The target was the DUF1904 domain-containing protein of Dethiosulfatibacter aminovorans DSM 17477: MPQITFRGIKKETVKNISGRVVNELKDIVNAPADWFTIEYMYTEFFVDGEFSENYPLIQVHWFGRDLEVQDSVASVLTDILIDEGYPEVEISFHTFDRRSYYANKRHFAE

The starting binder was a nanobody, numbered sequentially rather than by an antibody scheme: QVQLQESGGGLVQAGGSLRLSCAASGNSKSLFDMGWYRQAPGKEREFVAAIDWYGYIDYADSVKGRFTISRDNAKNTVYLQMNSLKPEDTAVYYCASAKGLYWGQGTQVTVSS

The two are predicted to dock like this:
């Protein structure tokens, strides 16, 4: 159930890297490849009332892991975007509460 | 989309043990949460145990300390180790995924006194 949202990069870049992202992350996260959601989100950035330059702003929503796994995910995503010509990459991680995550009308808490 | 097949049911003496298995087919997000339910004759189906993909576990109070749920994610298989069995544990045991969205056919467990 890892949900990876890419903001501030080109849609074509997200499409082109999506396979690599899943292939490099699936074993680190310990999740099947088809459980990943790769998402492009169109975003405009503003500084002081003006349009600002886009930069990679990545959000990972998941059931979480320890910090070592989280560091590895951040490193992989950063390297992929640097290879695509983005010099700076920012990533935030957001852990699902099992009671707040629903599938098929049911939450994941016991 | 998901098919579940139970095995390991049978007849056992009170105080004995059985190990149930549930093999799942498919690679679906519905396999994230898997569990066991049971239904005794004339009763409603009741929750027994559940385990998620990352090992988060819950048990019904009536089986806690006697039953152990586990899973092998590489084989898409969930197990229920049932120890210290009692006649009141007699039921058809169902494997379920996604909190009862998908069900197996059930396996009979009979505990004789």
């Amino acid at each position: 159930m890892p949900q990876i949202t890419f903001r501030g990069i080109k849609k074509e870049t997200v499409k082109n890297i999506s396979g690599r992202v899943v292939n490099e992350l699936k074993d680190i996260v310990n999740a099947p490849a088809d459980w990943f959601t790769i998402e492009y989100m169109y975003t405009e950035f503003f500084v002081d009332g003006e349009f600002s330059e886009n930069y990679p702003l990545i959000q990972v929503h998941w059931f979480g892991r320890d910090l070592e796994v989280q560091d590895s995910v951040a490193s992989v995503l950063t390297d992929i975007l640097i290879d695509e010509g983005y010099p700076e990459v920012e990533i935030s991680f957001h852990t699902f509460d099992r009671r707040s995550y629903y599938a098929n009308k049911r939450h994941f808490a016991e | 989309q998901v098919q579940l097949q139970e095995s390991g049911g049978g007849l056992v003496q009170a105080g004995g043990s059985l190990r149930l298995s549930c093999a799942a087919s498919g690679n679906s997000k519905s396999l994230f949460d898997m569990g066991w339910y049971r239904q005794a004759p004339g009763k409603e189906r009741e929750f027994v145990a559940a385990i998620d993909w990352y090992g988060y576990i819950d048990y019904a109070d009536s089986v806690k300390g006697r039953f152990t749920i586990s899973r092998d994610n590489a084989k898409n298989t969930v197990y229920l180790q049932m120890n210290s069995l009692k006649p009141e544990d007699t039921a058809v045991y169902y494997c379920a995924s996604a909190k009862g969205l998908y069900w197996g056919q059930g396996t009979q467990v009979t505990v004789s006194s």

The site combined the target's helical residues D34, W35 and R98 with loop residues including M1, N30 to P32, F63 to R65 and much of the tail from Y101 to E110. The nanobody's CDR1 lay against W35, its CDR2 reached N30, F63 and R98, and its CDR3 met the tail. All structures and binding effects here were computed and would need experiments to confirm them.

The first trial made S28V in CDR1, where the serine formed a backbone hydrogen bond with the target's W35. This yielded a binder predicted to grip less firmly than the starting design. It had no reliable pose. A backbone bond needs no particular side chain, so branched valine may instead have disturbed the loop's shape.

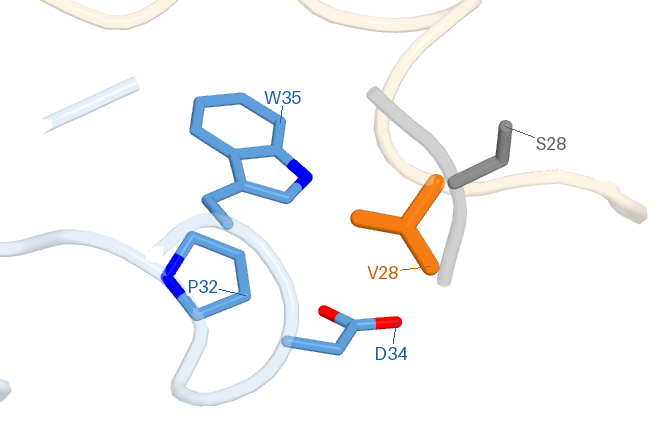
S28V near the target's P32, D34 and W35, with the old side chain gray, the new one orange and target residues blue. The close-ups each come from a single predicted structure, whose polar contacts are dashed; a bond that most other predictions lack is treated as absent in the text.

L101S replaced a CDR3 leucine resting against the target's N104. Modelled in complex, the variant seemed no different as a binder and was not kept. Serine made no steady contact, and the binder's D52 now lay near the target's like-charged E110. The leucine had apparently contributed little.

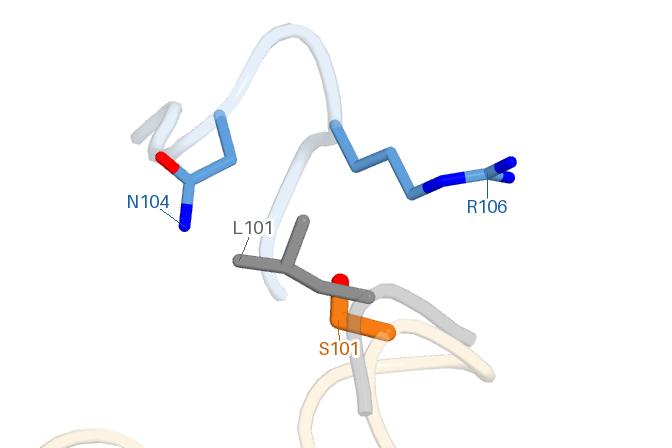
L101S beside the target's N104 and R106.

Next came S30H with K99Y. S30 in CDR1 had no steady partner, while K99 in CDR3 lay against the target's R106 and F108 and formed a salt bridge with E110. The computed verdict was destabilizing for binding. The pose became uncertain, perhaps because tyrosine could not replace the positive charge, though the histidine could also have mattered.

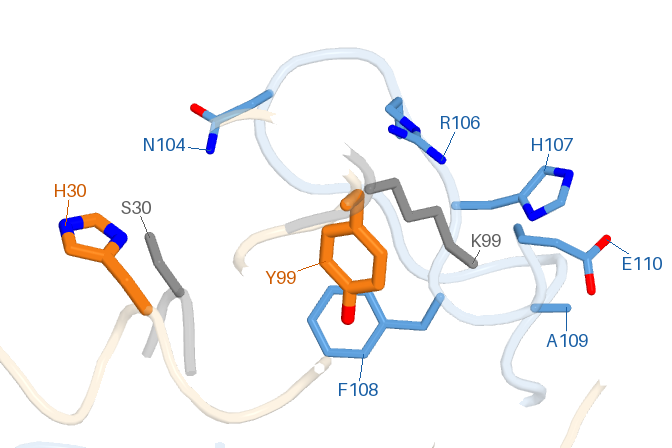
K99Y and S30H with the target's N104 and R106 to E110.

K29F was paired with D52E. K29 in CDR1 touched the target's M1 and W35, and D52 in CDR2 formed a salt bridge with R98. The predicted effect on binding was unfavorable, and no dependable pose emerged. Glutamate kept the charge but may have reached too far, or the phenylalanine ring may have fitted poorly.

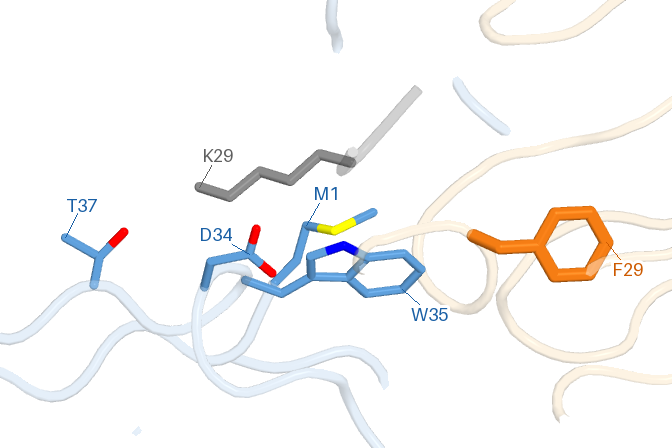
K29F near the target's M1, D34 and W35, with the variant laid onto the earlier design's pose.

S30N, F32V and Y56K followed. S30 had no regular contact, F32 in CDR1 nestled among the target's M1, W35, F63 and F108, and Y56 in CDR2 lay against R98 and E110. Together they weakened the predicted grip. The complex could not be modelled with confidence, and the loss of two aromatic rings was one plausible cause.

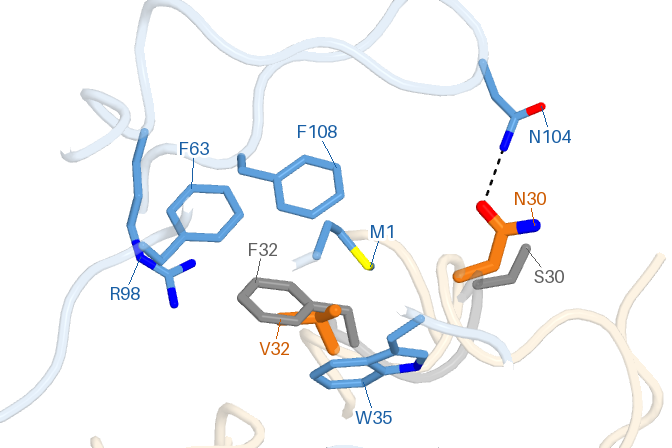
F32V and S30N with the target's M1, W35, F63, N104 and F108.

D52Q and A98M changed the aspartate paired with the target's R98 and a CDR3 alanine that grazed the target's N104. The modelled variant seemed a weaker binder, and its placement was unclear. Neutral glutamine cannot form a salt bridge, which might explain this, but methionine's effect was not separated.

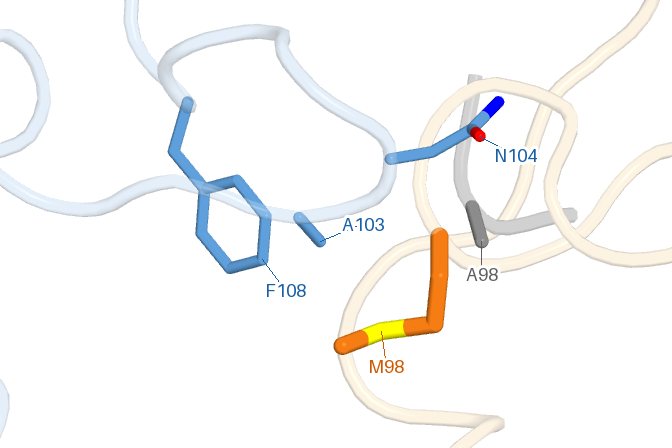
A98M beside the target's A103, N104 and F108.

L31F came with Y54W. L31 in CDR1 only brushed the target's W35, whereas Y54 in CDR2 hydrogen-bonded to the backbone of V29 and touched N30, F63 and R65. The pair was predicted to destabilize binding. No trustworthy pose resulted, and either larger side chain could have crowded the interface.

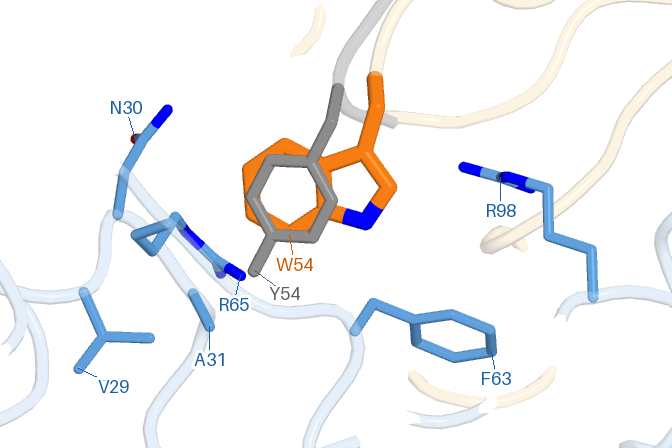
Y54W with the target's V29, N30, F63 and R65.

A98L alone enlarged the alanine at the edge of the target's N104. Its computed effect on binding was neutral, and the starting design remained the best design so far. Leucine reached the target's F108, but this nonpolar contact was evidently not enough here.

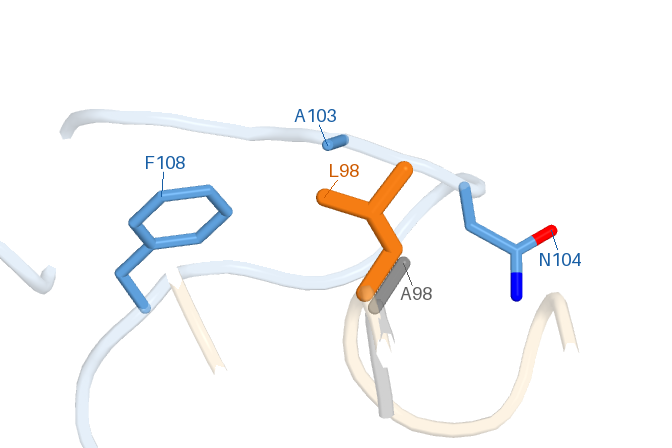
A98L beside the target's A103, N104 and F108.

Y54K replaced the tyrosine lying along the target's V29, N30, F63 and R65. It yielded a binder expected to hold less firmly, with no settled pose. A positive charge was probably unwelcome beside nonpolar F63 and positive R65.

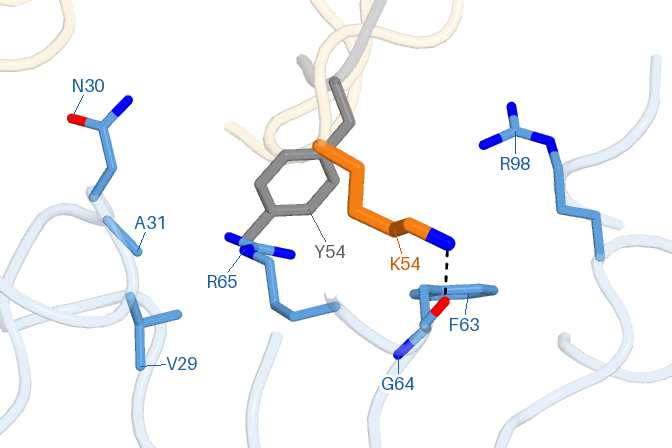
Y54K with the target's N30, F63 and R65.

F32Y, D33S and D58S were tried together. F32 sat among the target's M1, W35, F63 and F108, its neighbor D33 had no steady contact, and D58 in CDR2 touched the like-charged E110. In the model this appeared a weaker binder, with a doubtful pose. Any relief of repulsion may have been outweighed by putting a hydroxyl into a nonpolar cluster.

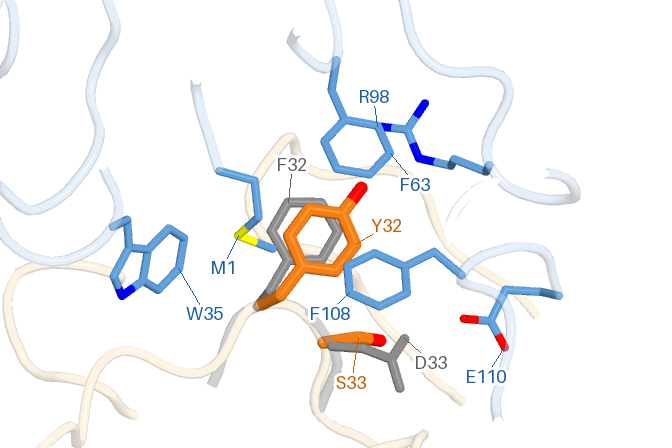
F32Y and D33S near the target's W35, F63, F108 and E110, with the variant laid onto the earlier design's pose.

Y54D put an acid in place of the tyrosine next to the target's F63 and R65. The computed verdict was again destabilizing, without a reliable pose. Since both charges had fared poorly here, the position likely needed nonpolar surface more than a partner for R65.

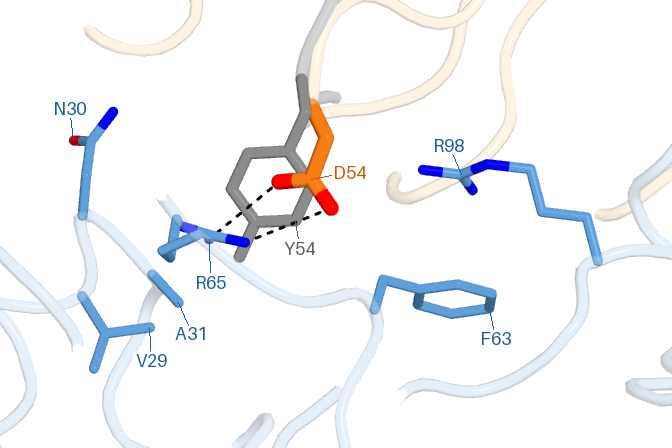
Y54D with the target's N30, F63 and R65.

D33E, I57T and L101V altered two residues without steady contacts, in CDR1 and CDR2, and the leucine against the target's N104. The prediction for binding was unfavorable. The pose was uncertain, and the contacts offered no explanation.

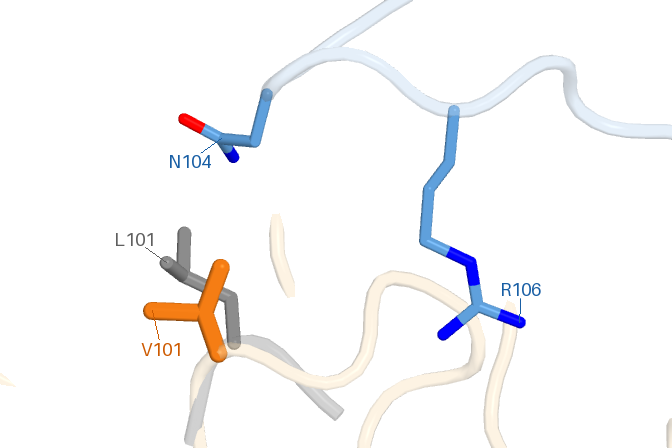
L101V beside the target's N104 and R106.

S28G and D52T changed the serine bonded to the target's W35 and the aspartate paired with R98. The result was a looser predicted grip and no convincing pose. Glycine may have made CDR1 too flexible, while threonine gave up the charge.

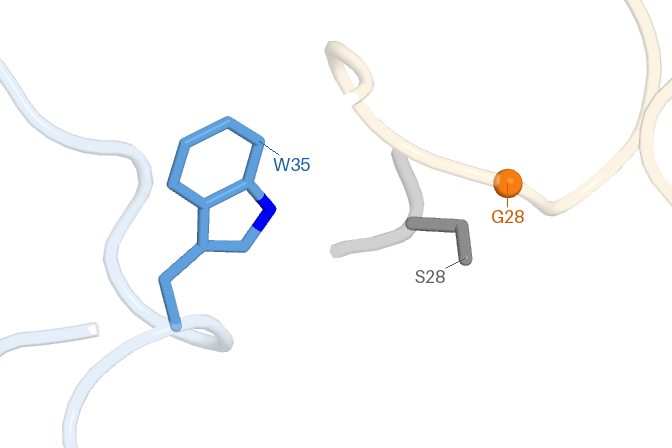
S28G near the target's W35, with the variant laid onto the earlier design's pose.

F32I alone replaced the ring contacting the target's M1, W35, F63 and F108. Modelled with the target, it seemed a weaker binder and could not be placed reliably. Isoleucine is also hydrophobic, so phenylalanine's flat aromatic shape probably mattered.

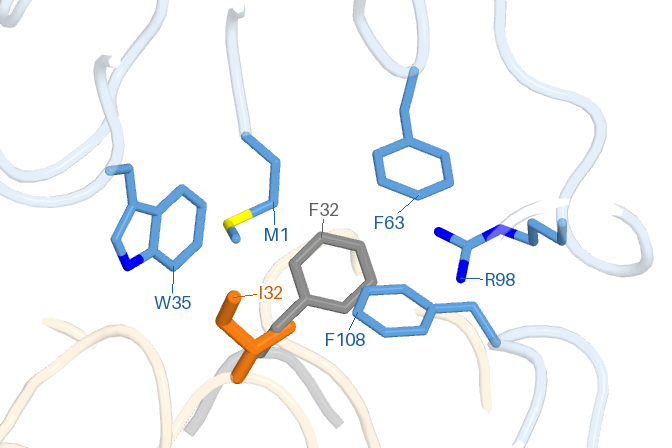
F32I among the target's M1, W35, F63 and F108.

D33Y changed the CDR1 aspartate that had no steady partner. It was predicted to stabilize binding greatly and became the best design so far. Tyrosine lay against the target's F108 and A109 and hydrogen-bonded to E110. The binder's K99 gained a hydrogen bond to the target's H107, while the binder's N27 lost contact with P32. The ring and hydroxyl likely suited a tail offering both nonpolar and acidic groups, and removing a negative charge near E110 may have helped.

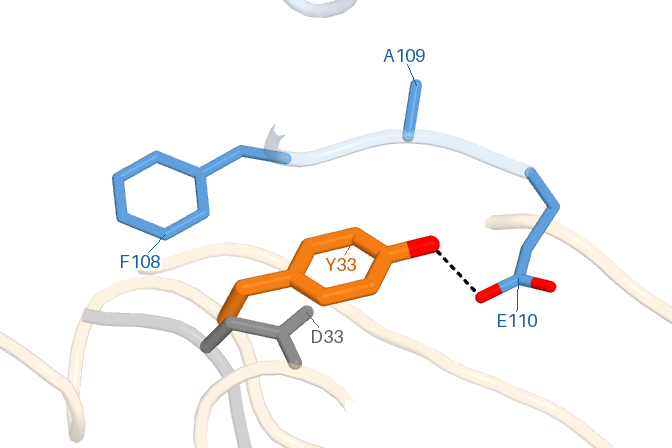
D33Y with the target's F108, A109 and E110.

A98L and L101S were then combined on the D33Y design, where A98 grazed the target's R106 and F108 and L101 touched N104. The computed effect on binding was favorable, and both were carried forward. Leucine fitted against the target's A103, R106 and F108, serine hydrogen-bonded to N104, and the binder's Y33 added packing against E110. Each substitution had been neutral alone on the starting design, so the gain may have depended on their pairing, on Y33 holding the tail, or on both.

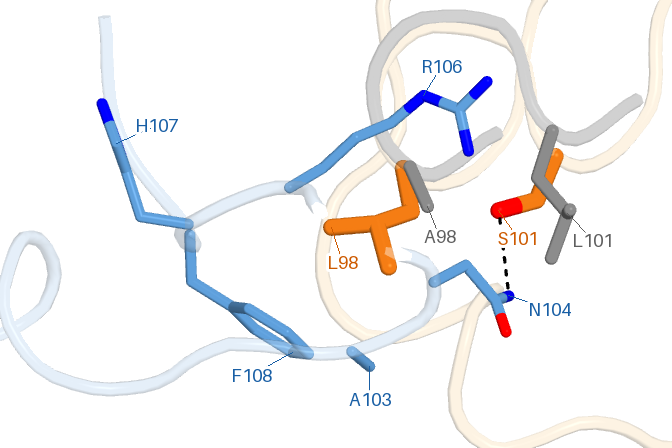
A98L and L101S with the target's A103, N104, R106 and F108.

K29E, S30A and Y54L were added next. K29 touched the target's M1 and W35, S30 had no steady contact, and Y54 bonded to the V29 backbone and met N30, F63 and R65. They yielded a binder predicted to grip more firmly, which became the best design so far. Glutamate kept lysine's partners, alanine brushed the target's N104, and leucine retained only F63 and R65. The binder's N27 and framework Y37 gained hydrogen bonds to W35 and E110 respectively, and its K99 reached A109. Leucine plausibly supplied nonpolar surface that lysine and aspartate could not, but no single substitution could be credited.

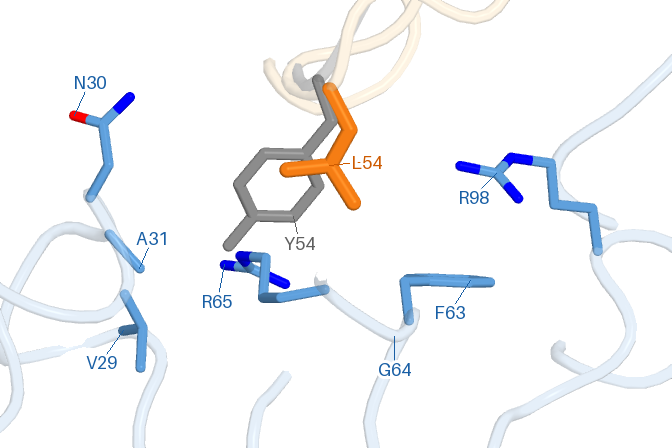
Y54L with the target's V29, N30, F63 and R65.

S28V and L31P changed two CDR1 residues that now only skimmed the target's W35. The modelled variant seemed a far weaker binder and was set aside. It had no dependable pose. Valine had already fared poorly here, and proline may have further distorted the loop carrying F32 and Y33.

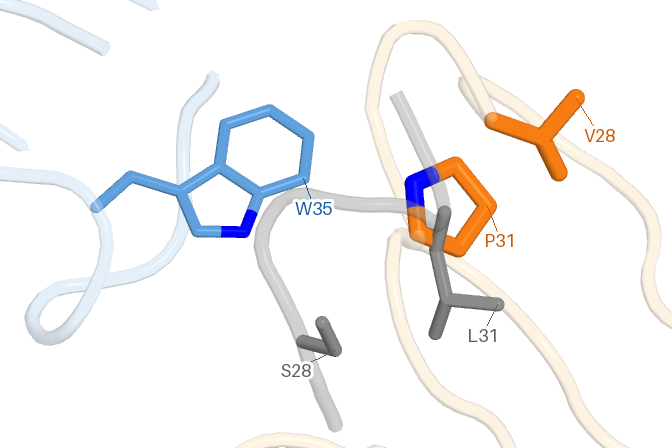
L31P and S28V near the target's W35.

The best design overall carried K29E, S30A, D33Y, Y54L, A98L and L101S. It had a confidently modelled interface and was predicted to bind far better than the start: QVQLQESGGGLVQAGGSLRLSCAASGNSEALFYMGWYRQAPGKEREFVAAIDWLGYIDYADSVKGRFTISRDNAKNTVYLQMNSLKPEDTAVYYCASLKGSYWGQGTQVTVSS

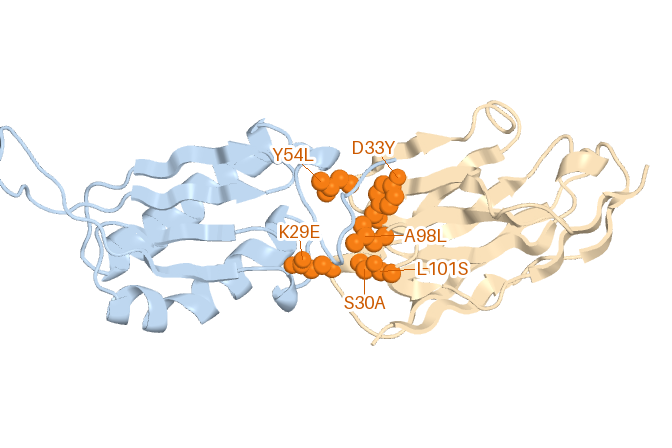
The whole final complex, with the target pale blue, the binder pale orange and side chains that differ from the start as orange spheres.

For this target, the predictions favored aromatic residues at the center of CDR1: phenylalanine at 32 for the target's M1, W35, F63 and F108, and tyrosine at 33 for F108 to E110. With Y33 present, they favored leucine at 98 against the target's A103, R106 and F108, together with a small polar serine at 101 bonding to N104 and R106. Position 54 suited an uncharged tyrosine or leucine against the target's F63 and R65.

The favored design also kept D52 paired with the target's R98, K99 along R106, H107 and A109, and the binder's N27 and W53 beside W35. Positions 52 and 99 were changed only alongside others, and 27 and 53 never, so their requirements were less certain. The predictions argued against a charge at 54, isoleucine in place of the ring at 32 and valine at 28, and more tentatively against proline at 31.